# Editing a minibinder against a Lysobacter STAS/SEC14 protein

The starting design, a 76-residue minibinder, lays two helices against a STAS/SEC14 domain-containing protein from Lysobacter. All structures are computed, and each effect comes from comparing modelled interfaces, not from measurement.

Target: MVIEILQVAPHVAAFHFTGQLTGEDYDTCIGAVETKLSLNPRIGIFTDLTGLTGMSAEAMAKDVRYGLGKLGELKRFARSAMVTEREWLARVSSFTGMLVPGIELQTFEPAERDAAMAWVSRPIAPH

Starting design: DEEIRRLIEAAERELESLIRQMAERSGGGIPSADAIEFFLQKSRETYAQLIIAIRRVRRRERRRRRGRRRRRRRRR

In silico complex, binder last:
């Protein structure tokens, strides 16, 4: 299940994933992200993974196809905040930041959720 | 462009194979939250490596084009 968080800055696409993430849930996320990209030259992504217990193979495949399709547009994603109970992105965030200057990736603990939203919502410098 | 397309397709196949392996480990069930986070980490690592490979291809193509332009100018 995905819930889009609607009370956010205009340049932010924000989601909370709970239970099982389906292919249809992923389509909802893509639609919201593309809408924000159509309205803003650069955006922030907020993803809360607390309570996520499953992800379908269809959703995983859609994530792969979307991510690969966006490789030429990665600079349009200025910030990505992920709220999770798990330590998993510190190495990836450091490595990816070295490859695509101007993109900030951070993970936050559940207790830091409000700080994560505030951080991703900061104004974004133009290219 | 064709070399870049092949690089992207190879990365897609690698990640689709990972998805199949995760489904098999779960016995046809839904992967755990740890497995999902691992998938997301692995896919992002693959994207980073692919960016490096694409940049190398584009740099080689730019050098080839500059070399052709210099040879044409010398012949005139």
């Amino acid at each position: 299940m995905v819930i889009e968080i609607l009370q956010v800055a205009p340049h932010v696409a924000a989601f909370h994933f709970t239970g099982q993430l389906t292919g249809e849930d992923y389509d909802t996320c893509i639609g919201a992200v593309e809408t924000k990209l159509s309205l803003n030259p650069r955006i922030g992504i907020f993803t809360d993974l607390t309570g996520l217990t499953g992800m379908s193979a269809e959703a995983m495949a859609k994530d792969v196809r979307y991510g690969l399709g966006k490789l030429g547009e990665l600079k349009r994603f200025a910030r990505s905040a992920m709220v999770t109970e798990r330590e998993w992105l510190a190495r990836v965030s450091s490595f990816t930041g070295m490859l695509v200057p101007g993109i900030e990736l951070q993970t936050f603990e559940p207790a830091e959720r409000d700080a994560a939203m505030a951080w991703v919502s900061r104004p974004i410098a133009p290219h | 462009d064709e070399e870049i397309r092949r690089l992207i397709e190879a990365a897609e196949r690698e990640l689709e194979s990972l998805i199949r392996q995760m489904a098999e480990r779960s016995g046809g069930g839904i992967p755990s939250a740890d497995a999902i986070e691992f998938f997301l980490q692995k896919s992002r690592e693959t994207y980073a490596q692919l960016i490096i490979a694409i940049r190398r291809v584009r740099r080689r193509e730019r050098r080839r084009r500059r070399g052709r332009r210099r040879r044409r100018r010398r012949r005139r």

The binder's first helix rests against the target helix bearing Met60, Val64 and Leu68. Its second helix, from about position 33, runs between that helix and another bearing Trp88, Val92 and Leu99. Binder Glu12 and Glu16 form salt bridges with target Arg65, Asp34 with target Arg86, and Arg44 with target Asp63.

Each design edits the incumbent, the best binder so far. Edits come in groups, so none can take sole credit or blame.

## Design 1: Glu37Ala, Phe39Tyr, Leu40Met, Arg44His

Would this variant bind less well than the starting design?

Prediction: Yes, less well. Tyr39 adds hydrogen bonds to target Asp63 and Met60, but His44 abandons the Asp63 salt bridge for target Val92 and Thr96, and Ala37 loses target Arg86. The losses may outweigh the gains.

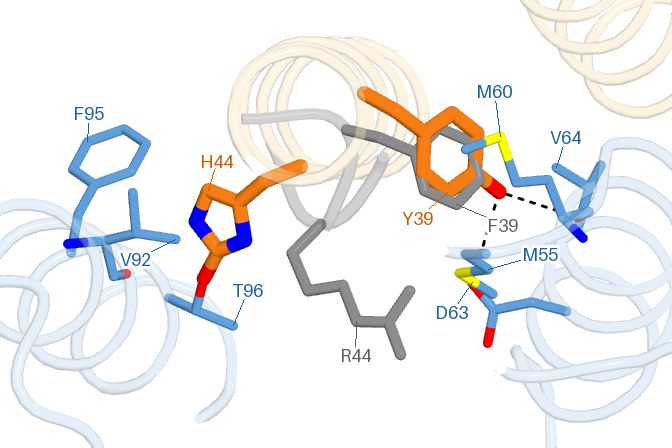
Phe39Tyr and Arg44His near target Asp63 and Thr96, with old side chains gray, new ones orange and target residues blue. These views use one predicted model apiece and draw its polar contacts as dashes; the text follows the consensus of the predictions, so the two can differ.

## Design 2: Gly28Asp, Phe39Trp, Gln41Ala, Tyr47Arg

Are these edits harmful or helpful?

Prediction: Very harmful, apparently, leaving no reliable binding arrangement. In the incumbent, Phe39 covers target Met60 and Val64, and Tyr47 covers target Gly67 and Leu68. A larger ring and a charge may suit these nonpolar surfaces poorly.

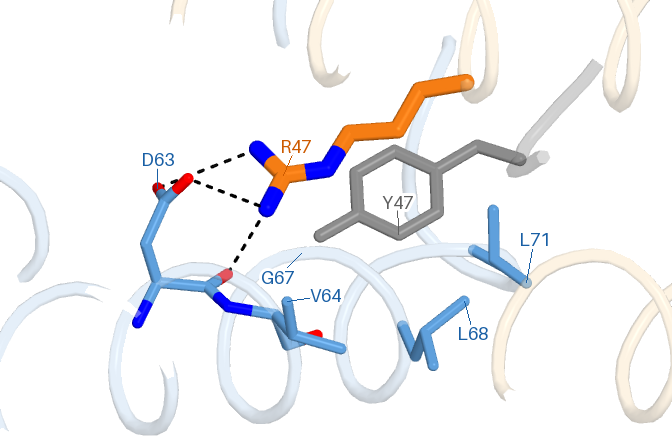
Tyr47Arg beside target Gly67 and Leu68.

## Design 3: Glu12Leu, Asp34Glu, Phe39Met, Glu45Asp

Is this variant a stronger binder than the incumbent?

Prediction: No, far weaker, and its placement is uncertain. Leucine cannot reproduce Glu12's salt bridge with target Arg65, and methionine lacks Phe39's flat ring. Either could matter.

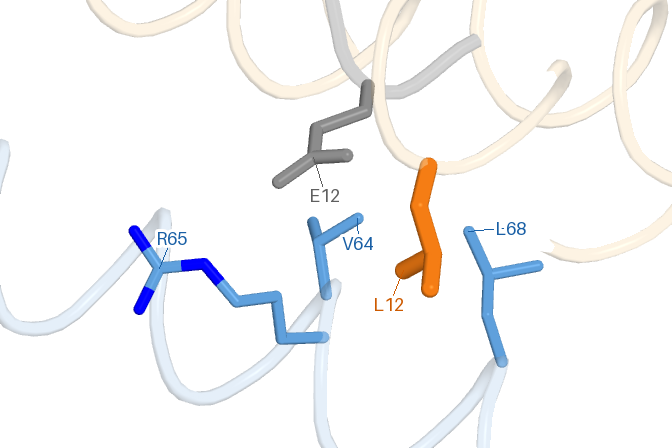
Glu12Leu beside target Arg65 and Leu68.

## Design 4: Leu15Tyr, Tyr47Trp

Will the target be bound less tightly after these edits?

Prediction: Yes, much less tightly, with no dependable docking. The original side chains meet the same target helix, Leu15 at Val64 and Tyr47 at Gly67 and Leu68. Enlarging both may crowd it.

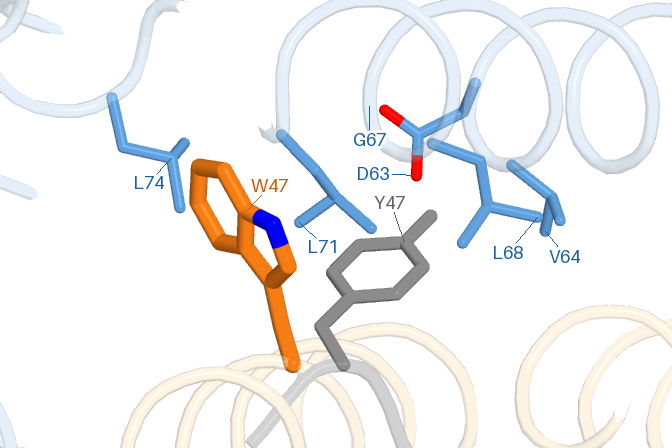
Tyr47Trp beside target Val64, Gly67 and Leu68.

## Design 5: Ile36Val, Gln41Ile

Does this variant retain, exceed or fall short of the incumbent's binding?

Prediction: It exceeds it and becomes the incumbent. Val36 keeps target Gly54 and Met55 while releasing Leu52. Ile41 reaches target Met82 and Leu89, where glutamine touched Trp88 and Val92. A nonpolar side chain plausibly suits this greasy region, although Glu16 loses its salt bridge.

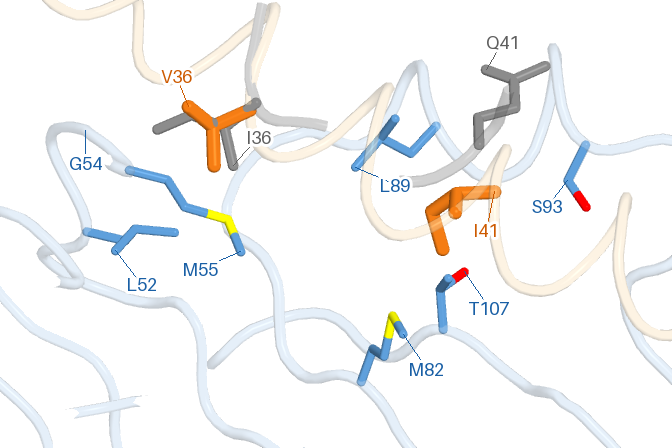
Ile36Val and Gln41Ile among target Gly54, Met55, Met82 and Leu89.

## Design 6: Ala33Lys, Glu37Ile, Glu45Phe, Leu50Tyr

Imagine the incumbent with only these edits. How would its affinity compare?

Prediction: Lower. Lys33 pairs with target Glu85 and Phe45 finds target Phe95 and Leu99, but Glu37 and Asp34 both lose their salt bridges to target Arg86. Tyr50 also drops leucine's contact with target Leu71. These losses probably dominate.

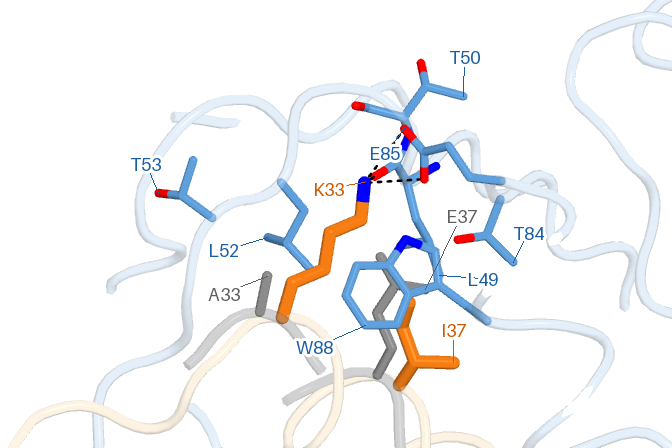
Ala33Lys and Glu37Ile near target Thr53, Glu85 and Trp88.

## Design 7: Ala33Ile, Arg44Gln

Would this pair bind the target less well than the incumbent?

Prediction: Yes, less well. Ile33 keeps the backbone hydrogen bond to target Thr53 and adds contact with Leu52 and Arg86. Gln44 trades the Asp63 salt bridge for a hydrogen bond to target Thr96. Ile41 and Glu45 also lose contacts, which may contribute.

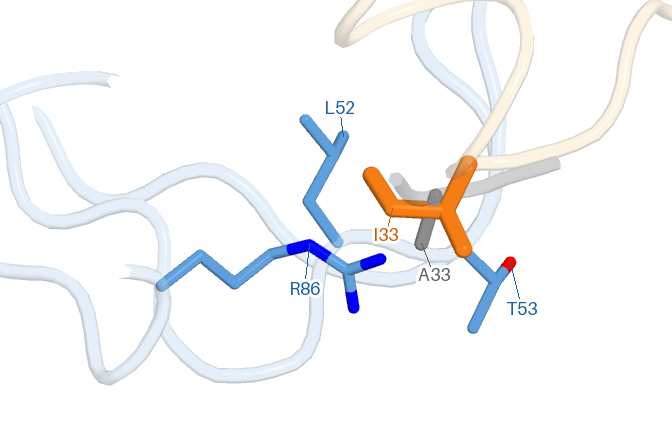
Ala33Ile against target Leu52, Thr53 and Arg86.

## Design 8: Glu12Ala, Arg44His, Glu45Asp, Leu50Ile

Do these edits help or harm?

Prediction: They appear to harm greatly, and the complex cannot be modelled reliably. The shorter replacements may not reach their predecessors' target partners: Leu68 for position 12, Asp63 for 44 and Ser93 for 45.

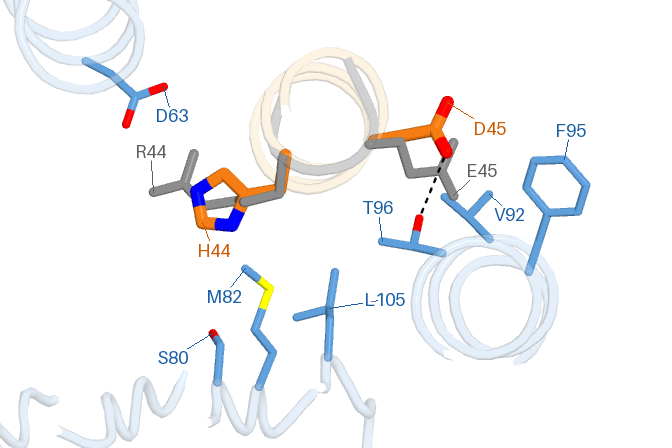
Arg44His and Glu45Asp near target Asp63, Val92 and Phe95.

## Design 9: Glu12Leu, Glu37Gln, Ala48Glu, Arg55Tyr

Is this a stronger binder than the incumbent?

Prediction: No, much weaker. Leu12 still touches target Leu68, and Tyr55 makes no lasting contact. Gln37 gains hydrogen bonds but forfeits the salt bridge to target Arg86, while Glu48 puts a charge against target Leu99 and Val100. Both changes are plausible costs.

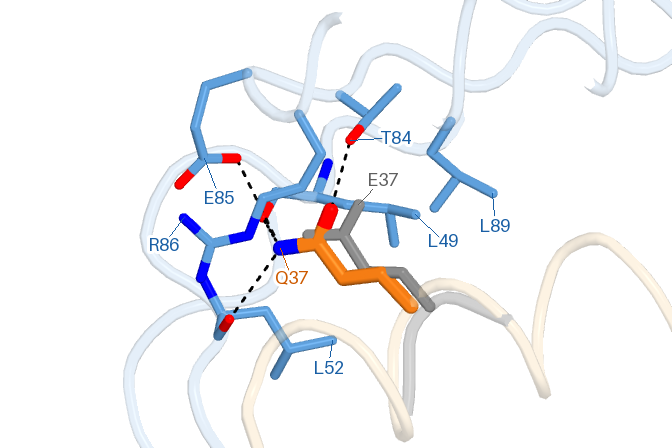
Glu37Gln among target Leu49, Thr84, Glu85 and Arg86.

## Design 10: Met22Asp, Ser32His, Leu40His

Will these edits loosen the hold on the target?

Prediction: Yes, greatly, and no trustworthy fit emerges. In the incumbent, Met22 touches target Met60, and Leu40 touches target Leu49 and Met55. Polar replacements probably pay to shed water there with little in return.

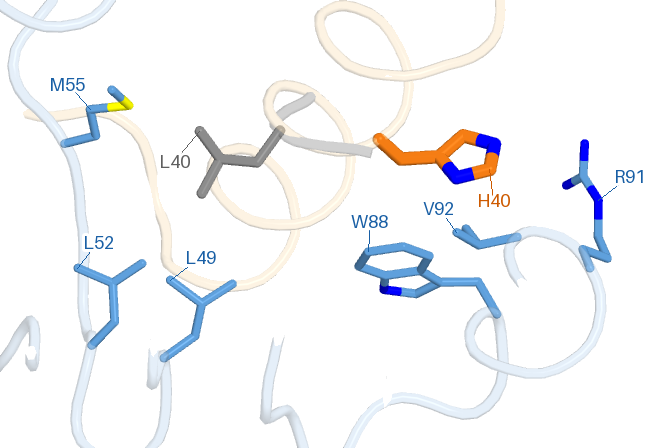
Leu40His near target Leu49, Met55 and Trp88.

## Design 11: Glu16Leu, Ala33Ile, Tyr47Phe

Does this variant match, exceed or fall short of the incumbent's binding?

Prediction: It exceeds it and takes over as incumbent. Leu16 meets target Ala61 and Arg65, where glutamate had no stable partner. Ile33 again adds target Leu52 and Arg86. Phe47 loses a hydrogen bond to the backbone of target Asp63 but still covers Gly67 and Leu68. The binder shifts, and Glu12 regains its salt bridge. Broader nonpolar contact may explain the gain.

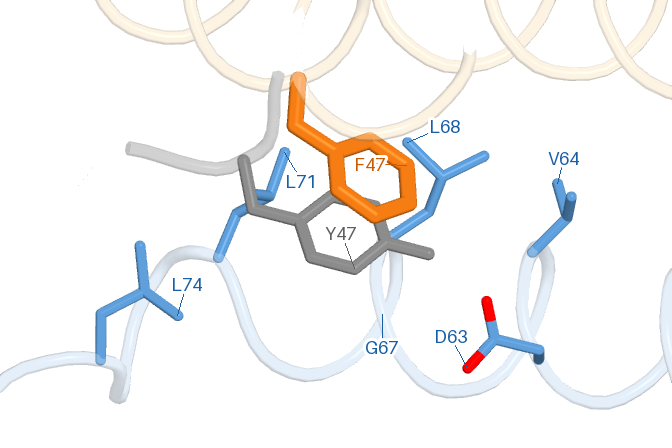
Tyr47Phe beside target Asp63, Gly67 and Leu68.

## Design 12: Ala35Ile, Phe39Lys

With only these two edits, how would affinity compare with the incumbent's?

Prediction: Far lower. Position 35 stays clear of the target. Lys39 only grazes target Met60 and Val64, which phenylalanine covered, and Arg44 loses its salt bridge to target Asp63. Losing the ring is the likelier cause.

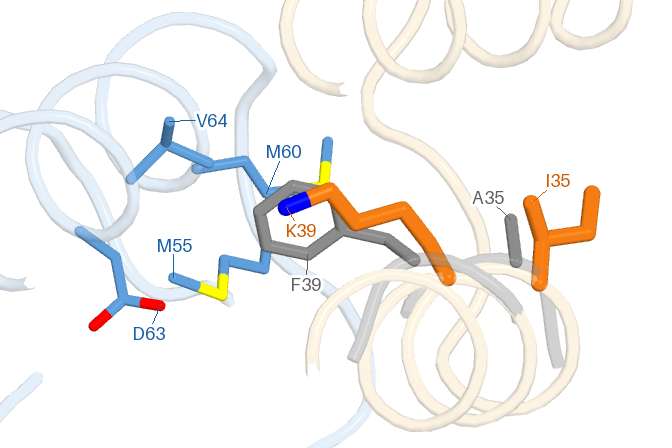
Phe39Lys and Ala35Ile, with target Met60, Asp63 and Val64.

## Design 13: Leu15Lys, Ile33Gln, Glu37Arg, Ile52Ala

Would this variant bind less well than the incumbent?

Prediction: Yes, far less well, with its position unresolved. Arg37 may repel target Arg86, which glutamate paired with. Lys15 brings charge to a position that touched target Val64, and Ala52 may be too short for target Leu99.

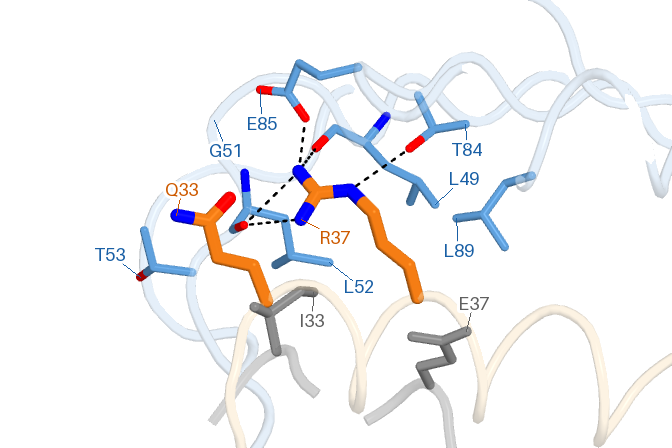
Glu37Arg and Ile33Gln near target Leu52, Thr53 and Glu85.

## Design 14: Ser32Asp, Phe39Tyr, Arg44Gln, Glu45Leu

Is this set harmful or helpful?

Prediction: Helpful, apparently, making it the new incumbent. Tyr39 keeps the ring contacts and hydrogen-bonds to target Asp63 and the Met60 backbone. Gln44 leaves Asp63 for hydrogen bonds with target Ser93 and Thr96. Leu45 meets target Val92 and Phe95, where glutamate was idle, while position 32 remains peripheral.

Tyr39 and Gln44 each appeared in a losing design, so context seems to matter. Here tyrosine may satisfy Asp63 while leucine adds nonpolar contact.

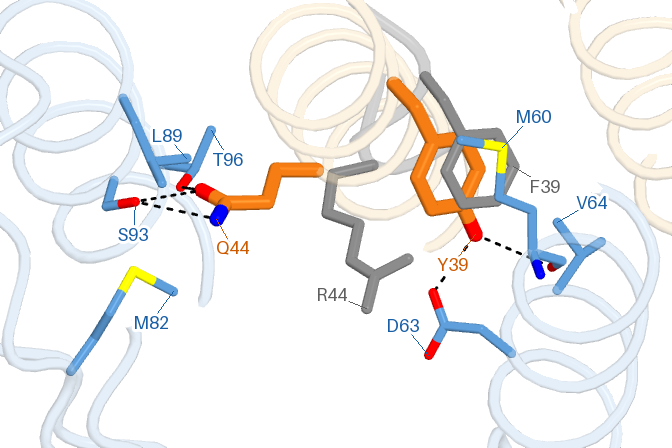
Phe39Tyr and Arg44Gln with target Met60, Asp63, Ser93 and Thr96.

## Design 15: Leu16Lys, Ala23Gly, Tyr39Met, Phe47Gln

Does this variant bind more strongly than the incumbent?

Prediction: No, far more weakly, and its docking is doubtful. It removes both rings that flank target Val64 and puts a positive charge near target Arg65. Glycine may also loosen the binder's first helix.

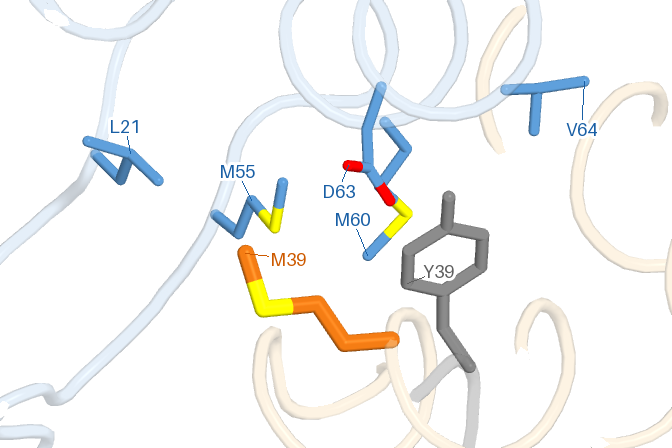
Tyr39Met, laid onto the incumbent's pose, near target Met60, Asp63 and Val64.

## Design 16: Ile33Tyr, Gln44Ala, Leu50Phe

Will the target be held less tightly after these edits?

Prediction: Yes, much less tightly, without a credible arrangement. Alanine cannot make Gln44's hydrogen bonds to target Ser93 and Thr96. Rings may also fit poorly at 33, beside target Thr53, and at 50, beside target Leu71.

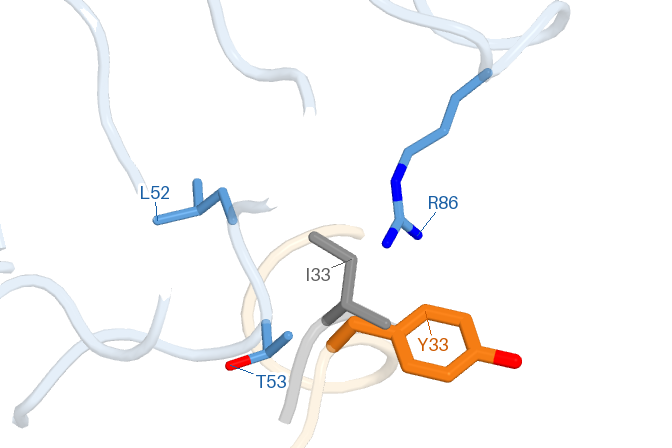
Ile33Tyr beside target Leu52, Thr53 and Arg86.

## What this target wants

Design 14, which carries forward the edits of designs 5 and 11, is the overall best. It has a confidently modelled interface and is predicted to bind far better than the starting design.

Final design: DEEIRRLIEAAERELLSLIRQMAERSGGGIPDIDAVEFYLIKSQLTFAQLIIAIRRVRRRERRRRRGRRRRRRRRR

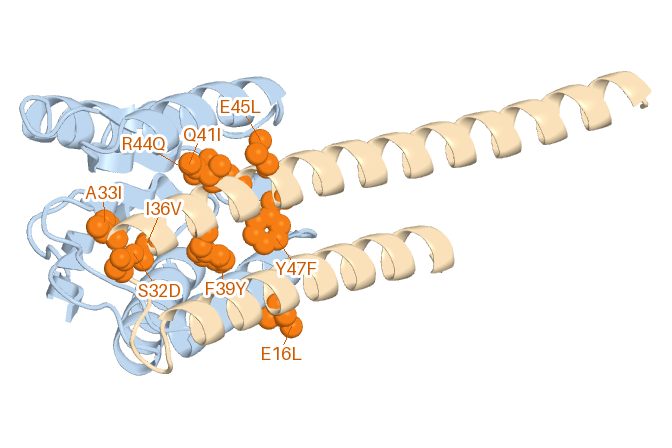
The final complex, with the target pale blue, the binder pale orange and side chains that differ from the start as orange spheres.

The predictions favor a mostly nonpolar binder face. Against the target helix spanning Met60 to Leu71, that means leucines at 15, 16 and 50, tyrosine or phenylalanine at 39, and phenylalanine at 47. Ile33 and Val36 suit the target loop around Thr53, while Leu40, Ile41 and Leu45 cover target Leu89, Val92 and Phe95.

Polar groups are favored where they have partners: Glu12 with target Arg65, Asp34 and Glu37 with target Arg86, Tyr39 with target Asp63 and, in this setting, Gln44 with target Ser93 and Thr96.

The predictions argue against charges at 15, 39, 47 and 48, tryptophan or loss of the ring at 39 or 47, rings at 50, and removing the acid at 12 or 37. Each warning rests on grouped edits, so it describes a pattern and not an isolated effect.